User: A helix glutamate, flanked by another glutamate and a phenylalanine, marks this site on a bacterial HigA-family addiction module antidote protein. The binder is an antibody Fv.

Target: MIPKERRPTHPGEILLEEFLKPMGMSQVELARKMKVPIQRINTLINGKRDMTAETAVLLSAVLKTSPEFWMNLQVANDL

Starting design: VH: QVQLQQSGTELVMPGASVKMSCKASGYTFLNSRMHWVKQRPGQGLEWIGSILPVNGIASHNEKFKGKATLTVDESSSTAYMQLSSLTSEDSAVYFCSREEFVRRFLDYWGQGTSVTVSS VL: DIVLTQSPAILSVSPGERVSFSCRASQNINNDLHWYQQRTNESPRLIIKYADELESGIPSRFSGSGSGTDFTLSINSVESEDIADYYCQQLDLGKITFGGGTKLELK

The two are predicted to dock like this:
């Protein structure tokens, strides 16, 4: 049976709703801490950019997660 | 296989606090949000809150802010809920339930912890 | 906040009958609606996910339908082990809403 299409949660949505908002951290502040342009964060959050290994490493350093956490979310989204 | 083992029955006095546990096994504990649900005798299911183990950040039903405190211990793969300032309204069965990581539904539930607040 | 309203509160049926459970959401929730079964003195058990997808291990007599605001759980031929309370549930990133439940009982 072919599974019905379901919209998996994009890593950017998880970043915004489960990290930034509860932590009270702005996208500007995150970009500054990661030393990346704000557009890179904004496009990730809006689902316009996929999570990459480089971004996962940078996010993990700031948010104290493992890089694998973000990569597993991206893998699930791509499926 | 996924298992959620909850701590045993609690008999407590009004005004006291109680802390119950939900020990997880069979999956990557850090990645899956853990939910807590209240059920008073003969009544329906009421969501208390949840916690994402990887960052330790909890989200609460407004009704339970100040009543329930959610924590995790990564090393033991255990989630905890503490209920404070107990009243008879807190007498209930409390369930933990795992949110599946990829598709986000509550697919495994603990057996429940019964709390009775004596008057 | 999203409110889920289940009706009726009690369904009384004979074995072999078809039964339907209703869940109405206060706003459009697409297909983000799940159904749970809870037998007396047991934990809830997931039976339908995303409105119409049967959970593994659940008998094929169970089915779900609906989208938007109106959702239905159906059992096409009730068996005695189906006697339980049934809850609909919505998850919106970190927040859960349960319906009030519908009790299924034998006549």
């Amino acid at each position: 049976m072919i599974p019905k299409e379901r919209r998996p949660t994009h890593p950017g949505e998880i970043l915004l709703e489960e990290f930034l908002k509860p932590m009270g951290m702005s996208q500007v502040e995150l970009a500054r801490k990661m030393k990346v342009p704000i557009q890179r964060i904004n496009t990730l959050i809006n689902g316009k950019r996929d999570m990459t290994a480089e971004t996962a490493v940078l996010l993990s350093a700031v948010l104290k997660t493992s890089p694998e956490f973000w990569m597993n979310l991206q893998v699930a989204n791509d499926l | 296989q996924v298992q959620l083992q909850q701590s045993g029955t609690e008999l407590v006095m009004p005004g006291a606090s109680v802390k119950m546990s939900c020990k997880a096994s069979g999956y990557t504990f850090l990645n899956s949000r853990m939910h807590w649900v209240k059920q008073r005798p003969g009544q329906g299911l009421e969501w208390i809150g949840s916690i994402l183990p990887v960052n330790g950040i909890a989200s609460h039903n407004e009704k339970f802010k100040g009543k329930a405190t959610l924590t995790v211990d990564e090393s033991s793969s255990t989630a905890y809920m503490q209920l404070s300032s107990l009243t008879s309204e807190d007498s209930a069965v409390y369930f933990c339930s795992r949110e599946e990581f990829v598709r986000r539904f509550l697919d495994y539930w603990g057996q429940g912890t019964s709390v009775t607040v004596s008057s | 906040d999203i409110v889920l309203t289940q009706s009726p509160a009690i369904l009384s049926v004979s074995p072999g009958e078809r039964v339907s459970f209703s869940c109405r959401a206060s706003q459009n929730i697409n297909n983000d609606l799940h159904w749970y079964q809870q037998r007396t003195n047991e934990s809830p058990r997931l039976i339908i996910k995303y409105a119409d997808e049967l959970e593994s291990g659940i008998p094929s007599r169970f089915s779900g339908s609906g989208s938007g605001t109106d959702f239905t759980l159906s059992i096409n031929s009730v068996e005695s082990e189906d006697i339980a309370d049934y809850y609909c549930q919505q998850l919106d990133l970190g927040k859960i809403t349960f319906g009030g439940g519908t009790k299924l009982e034998l006549k």

What surrounds that glutamate?

Reply: Target Glu18 forms salt bridges with heavy-chain Arg33 and Arg104, with heavy-chain Glu99 nearby. All structures and binding effects here are computed predictions, not measurements. Numbering is sequential along each chain, and residues without a chain label are the target's. Each variant builds on the best design so far, the reference.

User: Light-chain asparagine 31 and aspartate 52, both without steady contacts, go to glutamate, and light-chain leucine 93, against Glu13 and Glu17, to lysine. This would impair recognition. True?

Reply: Not true; predicted recognition holds steady, and the reference stays. Light-chain Glu31 forms a salt bridge with Lys4 and light-chain Glu52 grazes it, while the lysine finds no lasting partner. Gains and losses may cancel.

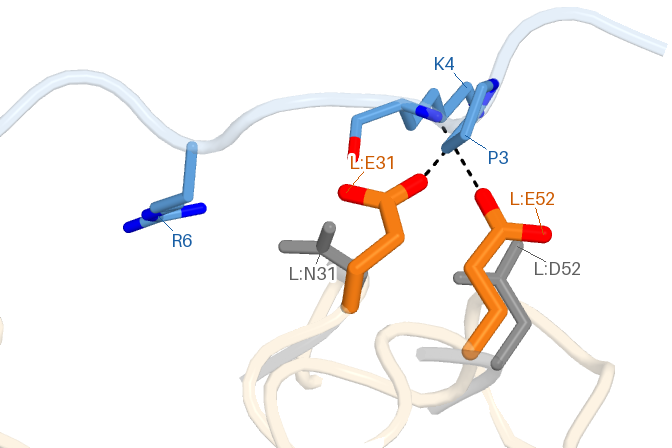
Light-chain asparagine 31 and aspartate 52 to glutamate near Lys4 and Arg6, with old side chains gray, new ones orange and target residues blue. Only one of the repeated predictions is pictured each time, with dashes for its possible hydrogen bonds; a bond that most other predictions lack is treated as absent in the text.

User: Heavy-chain arginine 33, paired with Glu18, goes to tyrosine; heavy-chain valine 54, against Thr65 and Phe69, to phenylalanine; and light-chain tyrosine 50, against Arg6, to leucine. Assess whether this damages binding.

Reply: It does; predicted binding suffers. No reliable pose emerges. Losing the salt bridge may matter, but no mutation is isolated.

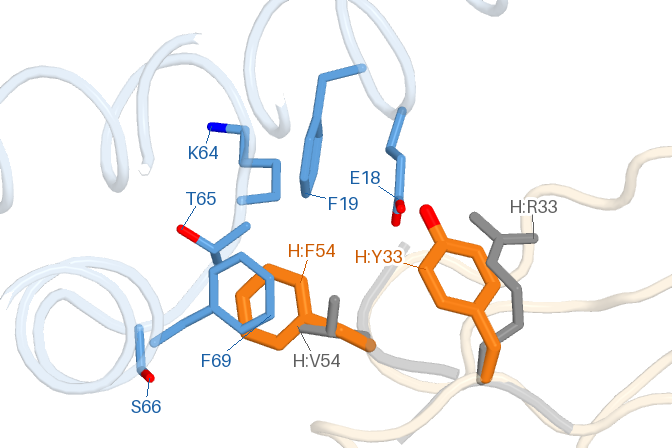
Heavy-chain valine 54 to phenylalanine and arginine 33 to tyrosine, overlaid on the reference pose near Glu18 and Phe69.

User: Heavy-chain valine 102, against Ala76, goes to alanine; heavy-chain arginine 103, grazing Arg6, to lysine; and light-chain leucine 93, against Glu13 and Glu17, to asparagine. Gain, loss or no change?

Reply: A large predicted gain, and all three enter the reference. The pose shifts: heavy-chain Ala102 meets Glu13 and Glu17, its backbone hydrogen-bonding to Glu18, while the other two make only glancing contacts. Heavy-chain Arg33 gains a hydrogen bond to Glu18's backbone, and heavy-chain Asn55 switches from that backbone to Leu63's. The smaller alanine may let the loop settle closer, though the credit cannot be separated.

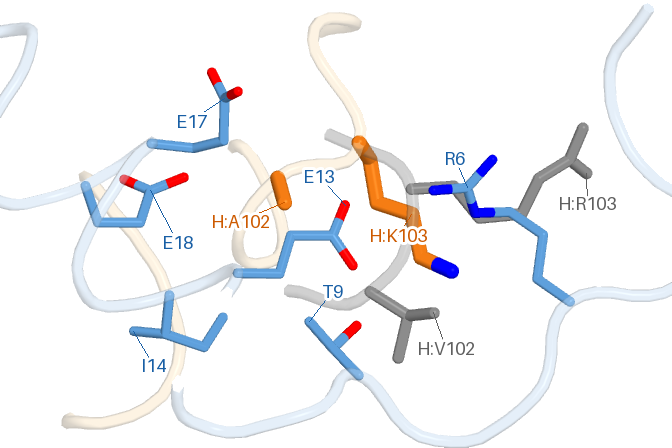
Heavy-chain valine 102 to alanine and arginine 103 to lysine near Arg6, Glu13 and Glu18, with the old binder overlaid on the new pose.

User: Heavy-chain asparagine 31, grazing Phe69 and Leu73, goes to arginine; heavy-chain phenylalanine 101, against Ile14, Glu18 and Phe69, to tyrosine; and heavy-chain arginine 104, paired with Glu17, to asparagine. Does the grip weaken or strengthen?

Reply: It is predicted to weaken sharply, with no dependable pose. A hydroxyl in a largely nonpolar patch, or the lost salt bridge, could contribute.

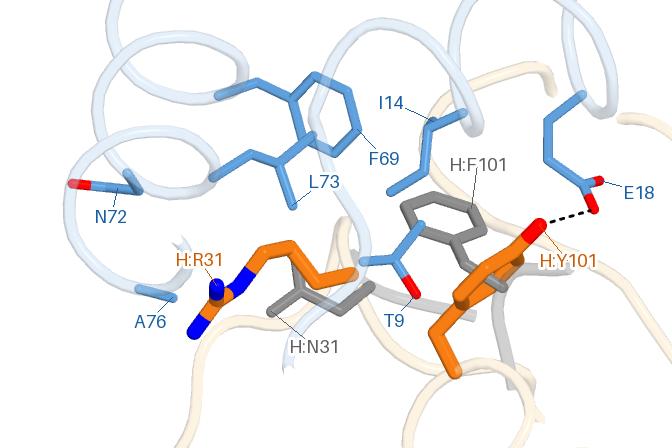
Heavy-chain phenylalanine 101 to tyrosine and asparagine 31 to arginine near Ile14, Phe69 and Leu73.

User: Heavy-chain phenylalanine 101 to tyrosine now accompanies heavy-chain asparagine 55, bonded to Leu63, to serine, and light-chain glycine 94, grazing Pro22, to serine. Recognition would be impaired. True?

Reply: True, severely so in the prediction, and the binder's placement is uncertain. The recurring tyrosine is suspect, but neither variant isolates it.

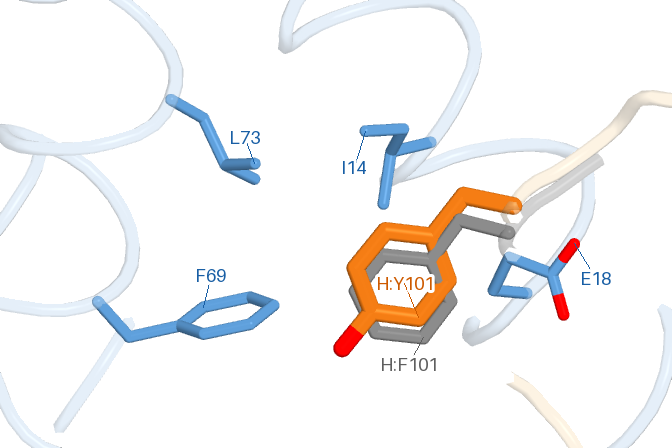
Heavy-chain phenylalanine 101 to tyrosine near Ile14, Glu18 and Phe69.

User: Heavy-chain Ala102 touches Glu13, Glu17 and Glu18. Assess whether mutating it to lysine damages binding.

Reply: It does; modelled binding suffers greatly. The lysine reaches Thr9 and Ile14 and pairs with Glu18, but the pose shifts, breaking the hydrogen bonds from heavy-chain Arg33 to Glu18's backbone and heavy-chain Asn55 to Leu63's. Small size seems more valuable here than another salt bridge.

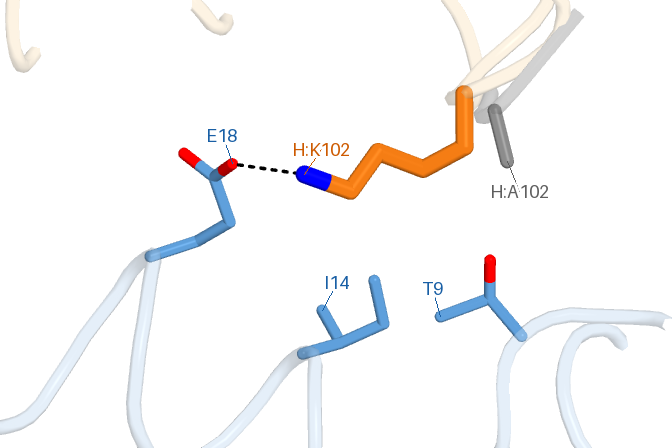
Heavy-chain alanine 102 to lysine near Thr9, Ile14 and Glu18, with the old binder overlaid on the new pose.

User: Heavy-chain leucine 30, just brushing Phe69, goes to phenylalanine. Gain, loss or no change?

Reply: A large predicted loss, without a trustworthy pose. So faint a contact does not explain it.

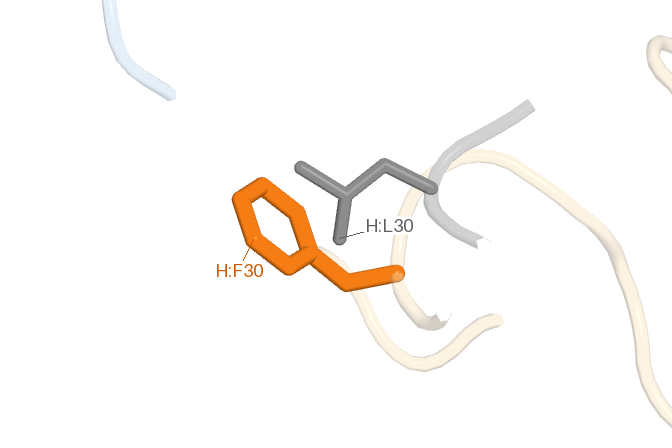
Heavy-chain leucine 30 to phenylalanine, with no target residue close enough to draw.

User: Heavy-chain leucine 30 instead goes to aspartate; heavy-chain arginine 33, holding Glu18 and Pro22, to lysine; and light-chain glutamate 53, grazing Lys4, to aspartate. Weaker or stronger?

Reply: Weaker, by prediction. Heavy-chain Asp30 still brushes Phe69, and light-chain Asp53 has no steady partner. The lysine keeps the salt bridge but loses the backbone hydrogen bond and Pro22 contact, so arginine may offer more than charge.

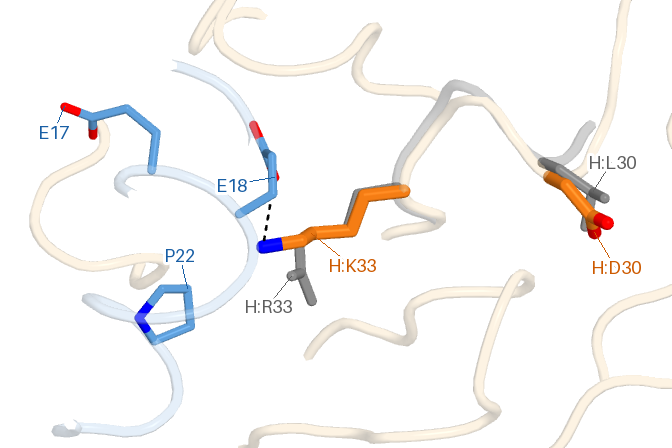
Heavy-chain arginine 33 to lysine and leucine 30 to aspartate, with Glu17, Glu18 and Pro22.

User: Heavy-chain valine 54, nestled against Phe19, Thr65 and Phe69, goes to proline. This would impair recognition. True?

Reply: True; predicted recognition falls steeply, and no pose is convincing. Proline restricts the backbone and may distort this loop.

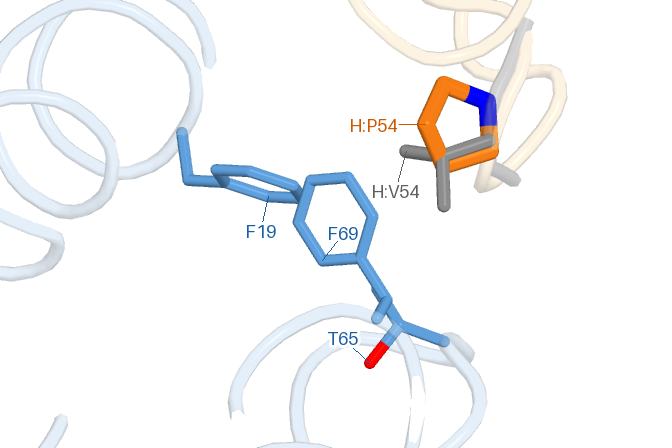
Heavy-chain valine 54 to proline, overlaid on the reference pose near Phe19, Thr65 and Phe69.

User: Heavy-chain leucine 52, against Phe19, goes to tyrosine; heavy-chain phenylalanine 101, against Ile14, Glu18 and Phe69, to arginine; and light-chain glutamate 53, grazing Lys4, to methionine. Assess whether binding is damaged.

Reply: It is; computed binding suffers. In a different pose, the tyrosine meets Glu18 and Phe69, the arginine meets Asn72 and Ala76, and the methionine skims Arg6. Disrupted nonpolar packing is a plausible cause.

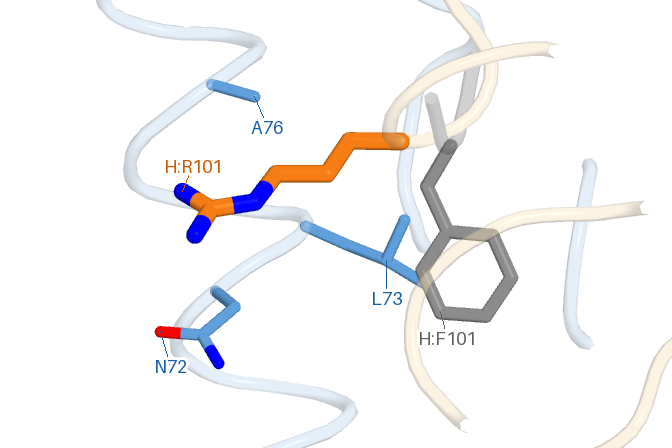
Heavy-chain phenylalanine 101 to arginine near Asn72 and Ala76, with the old binder overlaid on the new pose.

User: Light-chain tyrosine 50, resting on Arg6, goes to phenylalanine. Gain, loss or no change?

Reply: Essentially no predicted change, so the reference stays. The Arg6 contact fades, suggesting it is dispensable, and heavy-chain Arg104 trades Glu17 for Glu13.

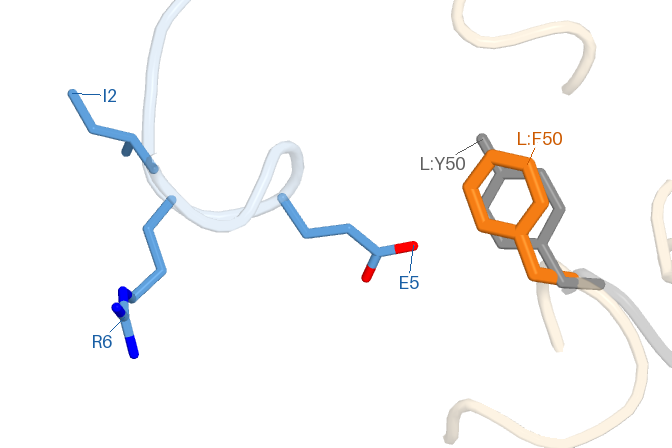
Light-chain tyrosine 50 to phenylalanine near Ile2, Glu5 and Arg6.

User: Heavy-chain asparagine 55, bonded to Leu63's backbone and touching Lys64, goes to tyrosine. Does that weaken or strengthen the grip?

Reply: It greatly weakens the predicted grip, leaving the pose unresolved. A bulky ring probably cannot reproduce the short amide's hydrogen bond.

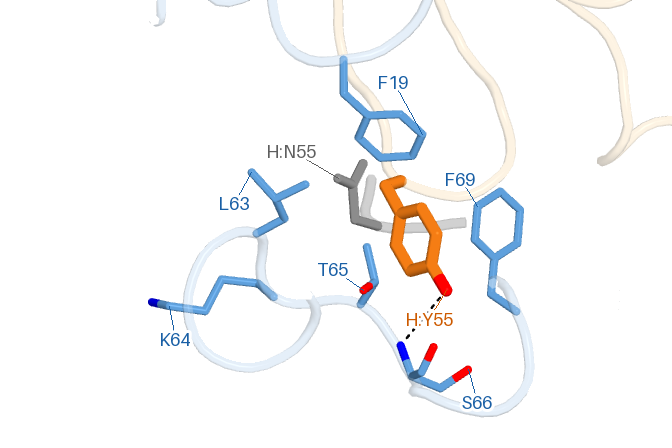
Heavy-chain asparagine 55 to tyrosine near Phe19, Leu63 and Lys64.

User: Heavy-chain leucine 30, at the edge of Phe69, goes to tyrosine. Recognition would be impaired. True?

Reply: True, heavily impaired in the model, with no reliable placement. Both aromatics fare badly here, perhaps by disturbing the loop's shape; the contacts do not say.

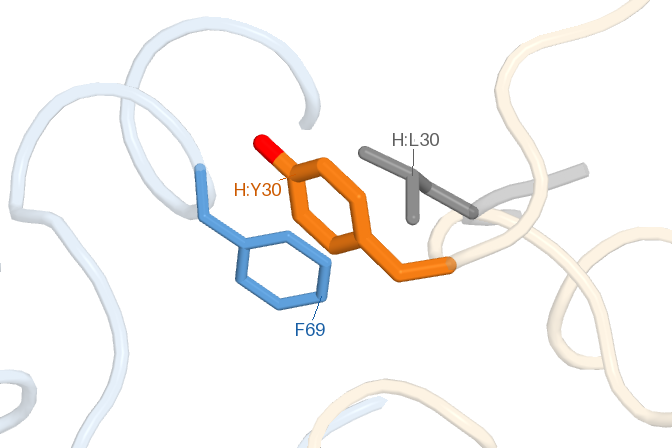
Heavy-chain leucine 30 to tyrosine near Phe69.

User: Heavy-chain glutamate 99, close to Glu18, goes to lysine. Assess whether this damages binding.

Reply: It doesn't; predicted binding improves, and this becomes the reference. The lysine forms a salt bridge with Glu18, likely turning repulsion into attraction. Heavy-chain Ala102 also gains Thr9, while Arg6 leaves light-chain Tyr50 and pairs with light-chain Glu53.

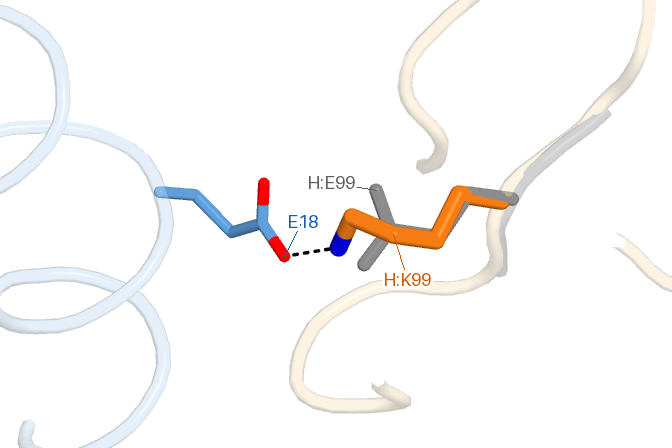
Heavy-chain glutamate 99 to lysine beside Glu18.

User: Heavy-chain asparagine 55, bonded to Leu63, goes to lysine; heavy-chain phenylalanine 101, against Ile14, Glu18 and Phe69, to isoleucine; and heavy-chain arginine 104, paired with Glu17, to tyrosine. Gain, loss or no change?

Reply: A large predicted loss, with no credible pose. A hydrogen bond, aromatic packing and a salt bridge are all at stake, and any could contribute.

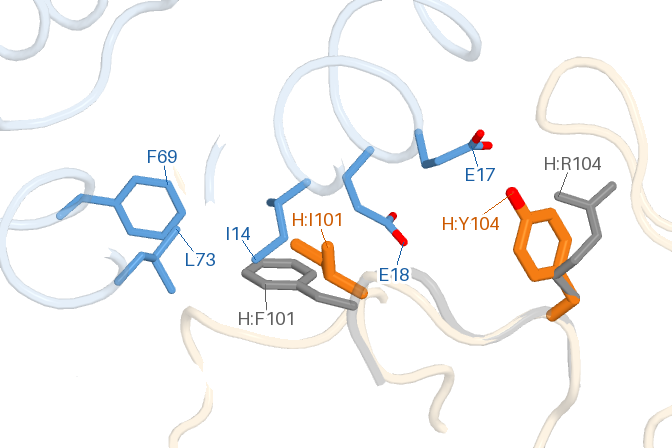
Heavy-chain phenylalanine 101 to isoleucine and arginine 104 to tyrosine, overlaid on the reference pose near Ile14, Glu17 and Phe69.

User: Which design is best overall?

Reply: The one carrying heavy-chain Lys99, Ala102 and Lys103 with light-chain Asn93. Its predicted binding far exceeds the starting design's, and its interface is confidently modelled.

Final design: VH: QVQLQQSGTELVMPGASVKMSCKASGYTFLNSRMHWVKQRPGQGLEWIGSILPVNGIASHNEKFKGKATLTVDESSSTAYMQLSSLTSEDSAVYFCSRKEFAKRFLDYWGQGTSVTVSS VL: DIVLTQSPAILSVSPGERVSFSCRASQNINNDLHWYQQRTNESPRLIIKYADELESGIPSRFSGSGSGTDFTLSINSVESEDIADYYCQQLDNGKITFGGGTKLELK

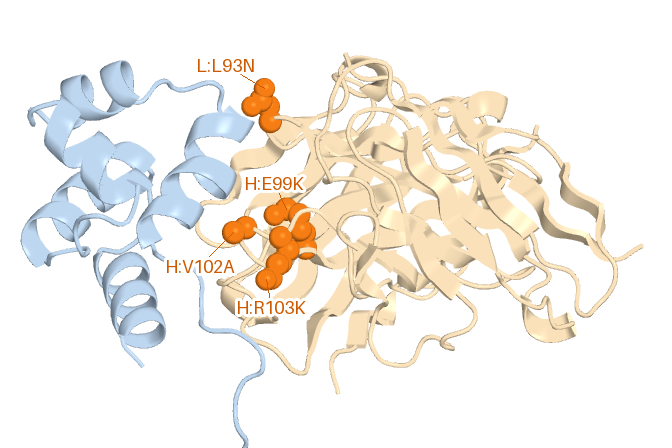
The whole final complex, target pale blue and binder pale orange, with side chains that differ from the start as orange spheres.

User: What does this target want from a binder?

Reply: The predictions favor positive charge facing its acidic helix: heavy-chain Arg33 and Lys99 at Glu18, and heavy-chain Arg104 at Glu17. They favor nonpolar heavy-chain Leu52, Val54 and Phe101 over Ile14, Phe19 and Phe69, a small side chain at heavy-chain 102, and heavy-chain Asn55's short amide for Leu63's backbone. Support for heavy-chain positions 33, 52, 101 and 104 comes only from contacts and combined mutations, and the light chain appears more tolerant.

They disfavor an acid beside Glu18 and, in the heavy chain, aromatics at 30, proline at 54, tyrosine at 55 and lysine at 102. Positive charge seems to help only where it fits without displacing the surrounding contacts.